# Shaping a minibinder for an acyl carrier protein

How does a small protein hold on to a surface where oily side chains lie among negative charges? Burying the oily groups is favorable, but stripping water from nearby carboxylates is costly. That is the problem posed by this target, an acyl carrier protein from Coriobacteriales, to a helical minibinder of 67 residues.

Target sequence: MERSEIFAKVAEAIKETMGDDSLEISESSTLKDLGADSFDQLEIMVALEEAFDITLEDAAEDMSSVETVGQTVDIVSSQL

Starting binder sequence: SGRRRRLERKRRRIAALFEKEFGPDAVAPLLRHFERPSPATLAELVEAVAAVSPLSGAFIEKIFRNL

Co-folded model of the target and the binder:
Amino acid sequence: MERSEIFAKVAEAIKETMGDDSLEISESSTLKDLGADSFDQLEIMVALEEAFDITLEDAAEDMSSVETVGQTVDIVSSQL
Amino acid sequence: SGRRRRLERKRRRIAALFEKEFGPDAVAPLLRHFERPSPATLAELVEAVAAVSPLSGAFIEKIFRNL
Repeated sequence: MERSEIFAKVAEAIKETMGDDSLEISESSTLKDLGADSFDQLEIMVALEEAFDITLEDAAEDMSSVETVGQTVDIVSSQL
Repeated sequence: SGRRRRLERKRRRIAALFEKEFGPDAVAPLLRHFERPSPATLAELVEAVAAVSPLSGAFIEKIFRNL
């Protein structure tokens, strides 16, 4: 799966979780700056697990350093 | 008011997510943390999730500690 397709699916999961289709999301965006709290971030991660059929718990150490959407895309890509 | 209704919907959505992902025993600790976030309520939530799956417990701690 190409990185741009992964980014698009990640961006959609964020918009759906936040309830705001107008969010402007780039690779440098952070979930915190997009308004996501810890509960929103969990919802986003579960949505990504379902969308990509992956398990993110195996990457828990890497998830602790994730700040940007681009880093989230990198984690998802690594589990495909 | 609209704000209270949005909080109730979020509370229900998160509870349903946790029950589905981690089972019913994690729901009460989750809701306590949602209503009163603190290191103590986080520790209770992590323990409840870890009882189901240690990897899931570590995952929850990482996510919630960072935000």

Every structure and every change in binding described here is computed by a model, and none is measured. Each trial is compared with the baseline, the best design up to that point.

## Trial 1: R13Q and L67V

Problem: True or false: R13Q with L67V would cost the binder some of its binding.

Solution: True, predicted binding falls, and the baseline stays. In the binder's first helix, Arg13 forms a salt bridge with target Glu43, while the binder's last residue, Leu67, rests on target Ser38. Glutamine removes the charge and valine shortens the reach. The variant cannot be placed reliably on the target, and either replacement could be responsible.

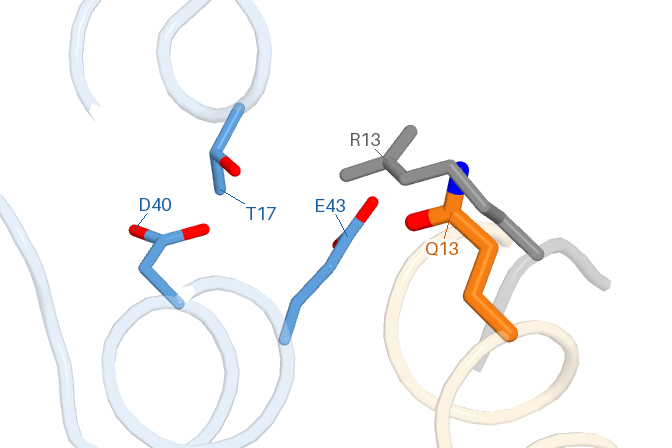
R13Q, with the old side chain in gray, the new one in orange, and target Thr17, Asp40 and Glu43 in blue. Throughout, dashed lines are the polar contacts of just the one model drawn; a bond that most other predictions lack is treated as absent in the text.

## Trial 2: I63L and F64L

Problem: Does the variant with I63L and F64L bind less or more avidly than the baseline?

Solution: Less avidly, by prediction, so neither is kept. In the binder's fourth helix, Ile63 meets target Gln41, and Phe64 covers target Ser38, Phe39 and Leu42. The leucines preserve oily character, which suggests that shape matters, but no dependable model of their contacts emerges.

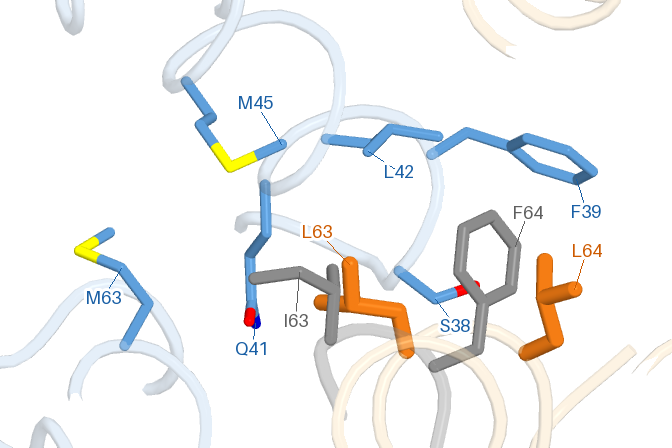
I63L and F64L, with target residues including Ser38, Phe39, Gln41 and Leu42.

## Trial 3: E21K

Problem: Relative to the baseline, is the E21K variant a tighter or a looser binder?

Solution: Neither; predicted affinity is about the same, and the baseline stands. Glu21, in the binder's first helix, touches target Val46 near the like charges of target Glu49 and Glu50. Lysine makes a salt bridge to Glu49. Packing shifts elsewhere, with some contacts gained but those of binder Leu17 to target Leu42 and binder Phe59 to target Leu56 among the losses, perhaps offsetting the benefit.

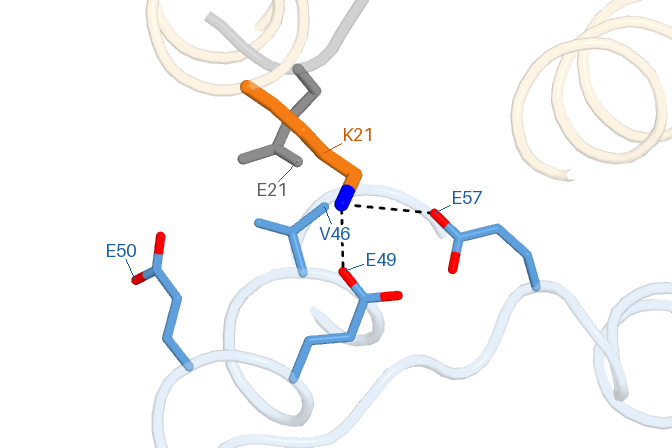
E21K, with target Val46, Glu49, Glu50 and Glu57.

## Trial 4: K10R and E21I

Problem: Does the variant with K10R and E21I outperform the baseline at binding?

Solution: No, it is predicted to underperform and is set aside. Lys10, in the binder's first helix, pairs with target Asp37 and Asp40; arginine keeps the charge in a broader group. Isoleucine at binder position 21 removes an acid but adds a branched, oily group near target glutamates. The bound arrangement is uncertain, leaving the cause open.

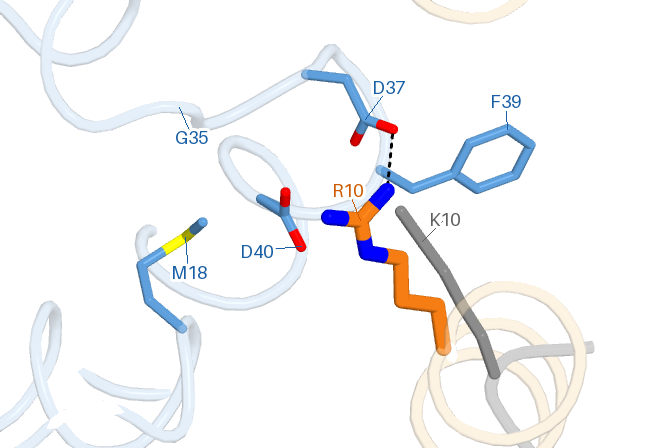
K10R, with target residues including Asp37, Phe39 and Asp40.

## Trial 5: F64Y

Problem: Is F64Y a good idea or a bad idea for binding?

Solution: A bad idea in the model; binding drops, so binder Phe64 stays. Tyrosine adds only a hydroxyl to the ring lying against target Ser38, Phe39 and Leu42. That polar group may be hard to accommodate, though there is no trustworthy structure to confirm it.

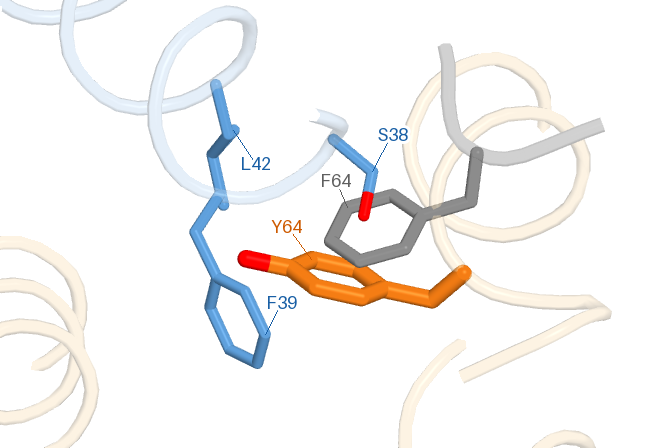
F64Y, with target Ser38, Phe39 and Leu42.

## Trial 6: R13N

Problem: Is it true that R13N would leave binding unaffected?

Solution: No, binding is expected to drop, and the baseline is unchanged. Binder Arg13 both lies against target Glu43 and pairs with its charge. Asparagine is short and neutral, so it probably cannot do the same, although its own contacts remain unresolved.

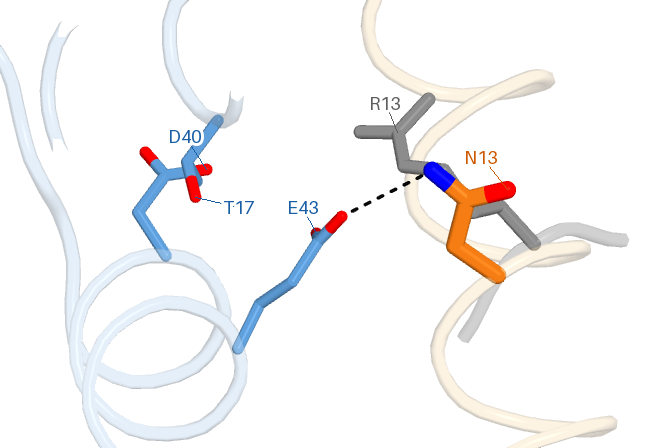
R13N, with target Thr17, Asp40 and Glu43.

## Trial 7: F18W and K62V

Problem: True or false: F18W with K62V would cost the binder some binding.

Solution: True, modelled binding weakens, and both are discarded. Phe18, in the binder's first helix, touches target Leu42. Lys62, in its fourth, lies along target Ala60, Glu61 and Ser64 and pairs with Glu61. Tryptophan may crowd its site, and valine cannot form a salt bridge, but no reliable complex is available to test either explanation.

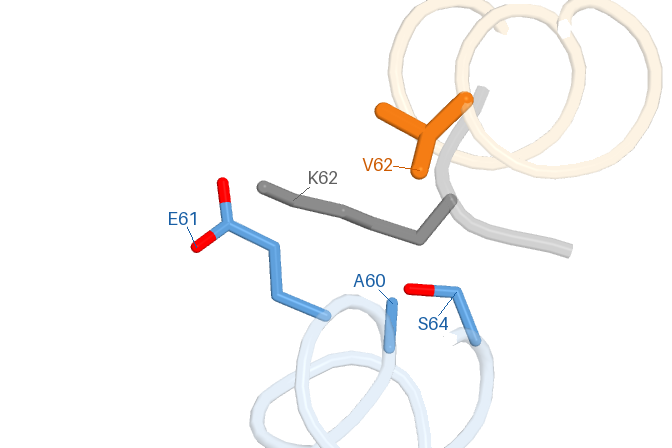
K62V, with target Ala60, Glu61 and Ser64.

## Trial 8: S56M and L67Q

Problem: With S56M and L67Q, does the binder hold the target less or more avidly?

Solution: Far more avidly, by prediction, and this becomes the baseline. Ser56, in the binder's fourth helix, only grazes target Glu57, whereas methionine settles against target Met45 and Glu57. Binder Gln67 keeps little of leucine's contact with target Ser38.

Nearby, binder Ser53 gains a hydrogen bond to target Glu57, binder Phe59 trades target Leu56 and Glu57 for Leu42 and Met63, and binder Phe64 leaves target Leu42. Methionine's long, nonpolar reach is a plausible cause of the gain, but the paired replacements cannot be credited separately.

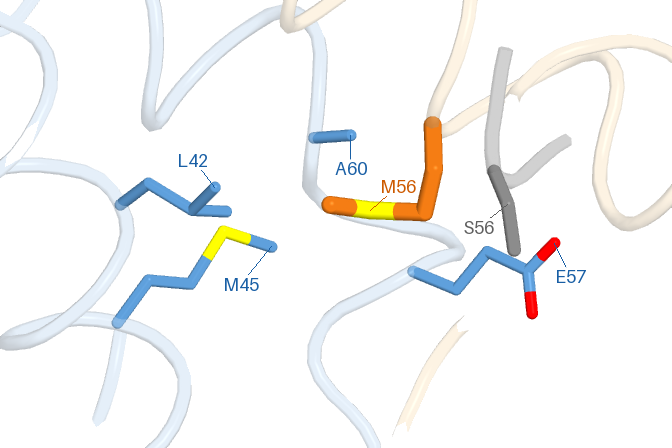
S56M, with target Leu42, Met45, Glu57 and Ala60.

## Trial 9: F64R

Problem: Is the F64R variant a tighter or a looser binder than the baseline?

Solution: Much looser, as computed, so it is dropped. Binder Phe64 sits against target Ser38 and Phe39, which arginine hardly reaches. The backbone hydrogen bond between binder Ile63 and target Ser38 also disappears. Even on an acidic target, this spot appears to prefer a nonpolar ring to a positive charge.

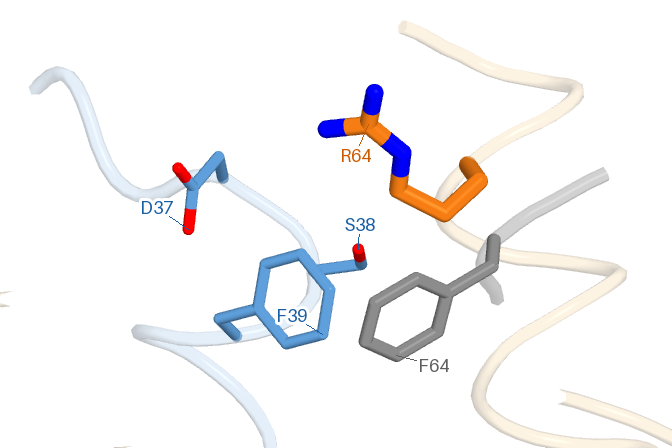
F64R, with target Asp37, Ser38 and Phe39.

## Trial 10: E21K

Problem: Does E21K, made on the current baseline, outperform it at binding?

Solution: Yes, it is predicted to outperform and is carried forward. Binder Lys21 keeps glutamate's contact with target Val46, removes the repulsion from target Glu49 and Glu50, and forms salt bridges with target Glu49 and Glu57. Binder Ser53 and Leu55 loosen their hold on Glu57. Since the same replacement is neutral in trial 3, its value seems to depend on the surroundings set by S56M and L67Q.

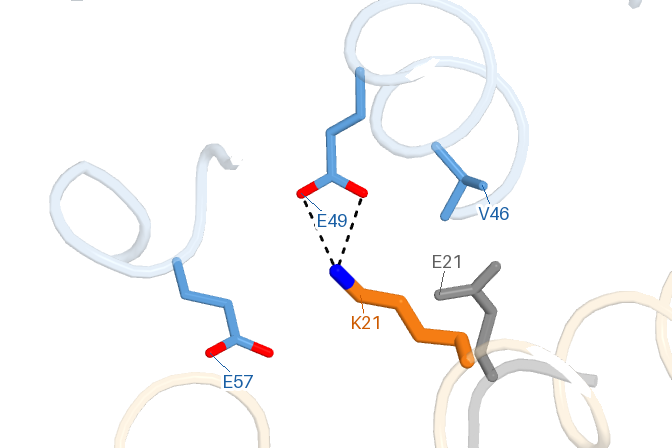
E21K, with target Val46, Glu49 and Glu57.

## Trial 11: I63R

Problem: I63R: good idea or bad idea for binding?

Solution: Bad idea; predicted binding drops sharply, and binder Ile63 stays. Isoleucine rests on target Ser38 and Ser64. Arginine keeps the backbone hydrogen bond to Ser38 and adds hydrogen bonds to target Gln41 and the backbone of target Ser64 and Val66. However, it stops packing against Ser38, and binder Ile60 loses target Leu42. The new bonds may not repay the lost packing and the cost of partly burying a charge.

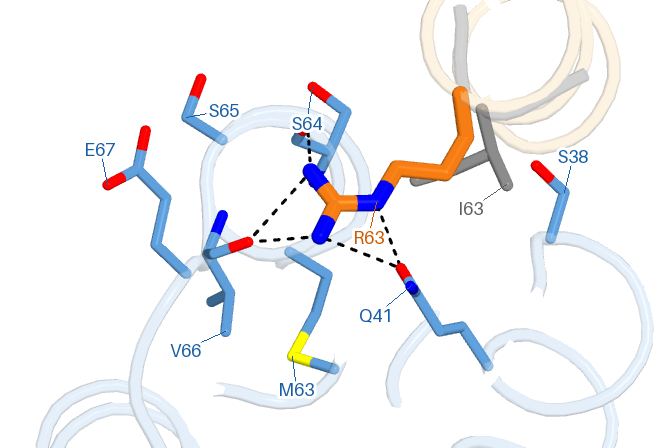
I63R, with target residues including Ser38, Gln41, Ser64 and Val66.

## Trial 12: F18H and F59M

Problem: Is it true that F18H with F59M would leave binding unaffected?

Solution: No, computed binding falls steeply, and neither is kept. Binder His18 retains little of phenylalanine's contact with target Leu42. In the binder's fourth helix, Met59 still meets target Met45, Ala60 and Ser64 but loses Leu42 and Met63. Thinner coverage of this oily patch probably explains the loss, though each replacement's share is unknown.

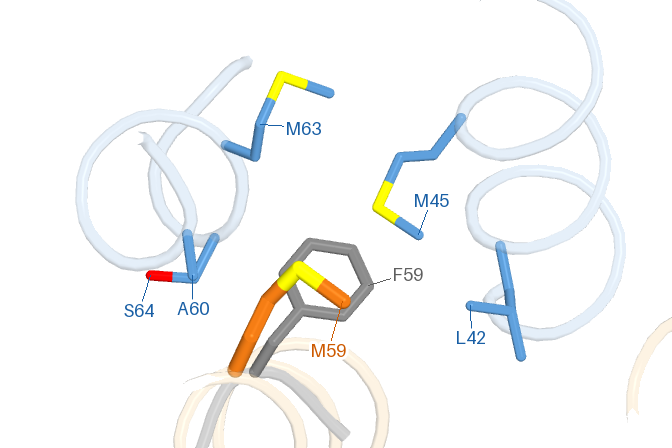
F59M, with target Leu42, Met45, Ala60, Met63 and Ser64.

## Trial 13: K21H

Problem: True or false: K21H would cost the binder some of its binding.

Solution: True, and the predicted loss is large, so binder Lys21 stays. Histidine still touches target Val46, but the salt bridges to target Glu49 and Glu57 vanish. Binder Ser53 and Leu55 regain Glu57 without making up the difference. A shorter, mostly neutral side chain appears to be a poor partner for these acids.

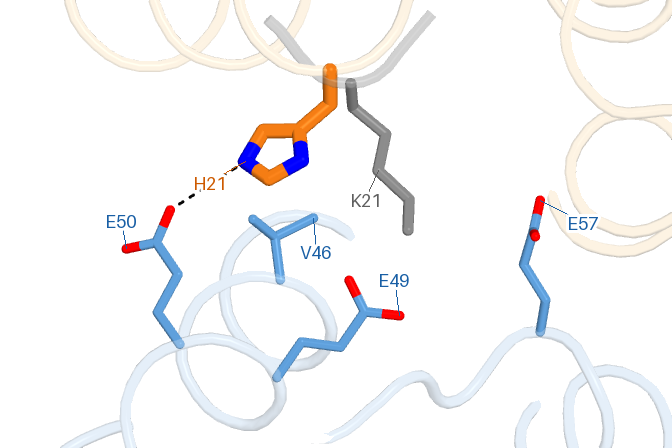
K21H, with target Val46, Glu49, Glu50 and Glu57.

## Trial 14: L30A

Problem: Does the L30A variant bind less or more avidly than the baseline?

Solution: More avidly in the model, and it becomes the baseline. Leu30, in the binder's second helix, presses on target Phe39, which alanine only brushes. In exchange, binder Phe18 reaches target Phe39, binder Phe22 reaches target Leu42, and binder Arg13 hydrogen bonds to the backbone of target Thr17. The smaller side chain may let the first helix seat more closely.

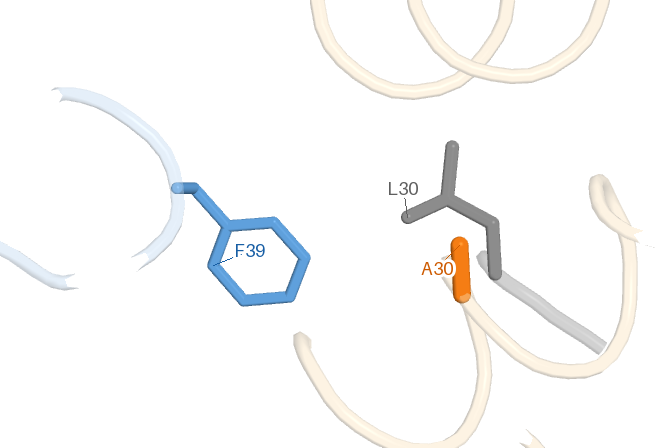
L30A, with target Phe39.

## Trial 15: L55V and F64Y

Problem: Do L55V and F64Y together make a tighter or a looser binder?

Solution: Looser, by prediction, so the baseline holds. In the binder's fourth helix, Leu55 and its valine replacement both only skim the target near Glu57 and Ala60. Binder Tyr64 meets target Ser38 and Phe39 just as phenylalanine does. These contacts do not explain the loss, though trial 5 casts suspicion on the hydroxyl.

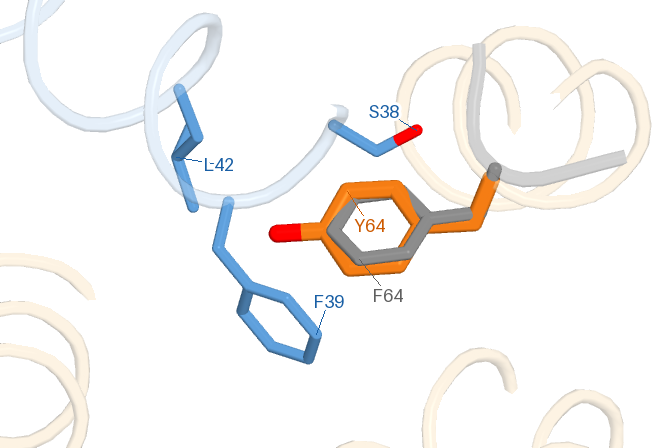
F64Y, with target Ser38, Phe39 and Leu42.

## Trial 16: F18I

Problem: Does the F18I variant outperform the baseline at binding?

Solution: No, they are predicted to perform about alike, and binder Phe18 is retained. Its ring contacts target Phe39 and Leu42, while isoleucine makes only glancing contact with Leu42. The ring seems dispensable here, at least when another hydrophobic side chain takes its place.

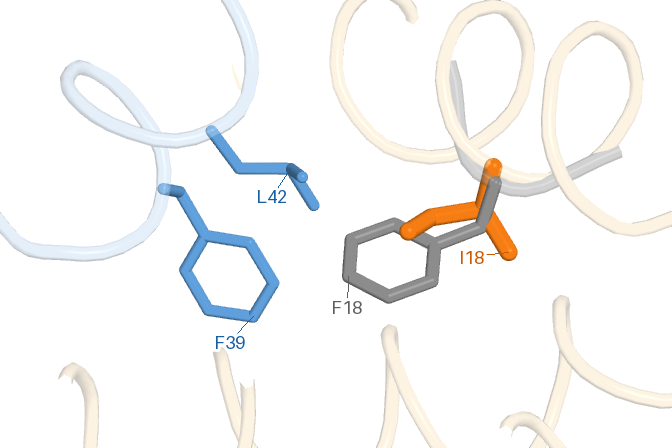
F18I, with target Phe39 and Leu42.

## What this target wants from a binder

The best design overall comes from trial 14. It carries E21K, L30A, S56M and L67Q, has a confidently modelled interface, and is predicted to bind far better than the start.

Final binder sequence: SGRRRRLERKRRRIAALFEKKFGPDAVAPALRHFERPSPATLAELVEAVAAVSPLMGAFIEKIFRNQ

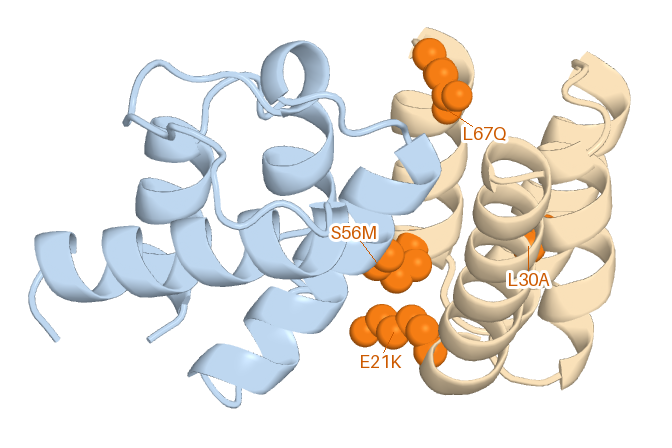
The whole final complex, with the target in pale blue, the binder in pale orange, and side chains that differ from the start as orange spheres.

The predictions favor a nonpolar center over target Phe39, Leu42, Met45 and Val46. The binder supplies it chiefly through Ile14, Leu17, Met56, Phe59, Ile60 and Phe64, with Ile63 alongside. Phenylalanine is preferred at binder position 64, while the evidence for Met56 and Phe59 comes from paired replacements. Binder position 18 accepts phenylalanine or isoleucine, and position 30 does better with small alanine than with leucine.

Around that center, the predictions favor long, positive side chains that reach particular acids. Binder Lys10 pairs with target Asp37 and Asp40, binder Arg13 with target Glu43, binder Lys20 with target Glu50, and binder Lys21 with target Glu49. Single replacements support Arg13 and Lys21 most directly, although the benefit of Lys21 depends on the rest of the design.

The predictions disfavor shorter, neutral residues at binder positions 13 and 21, tyrosine at 64, and arginine at 63 or 64, even where it adds hydrogen bonds.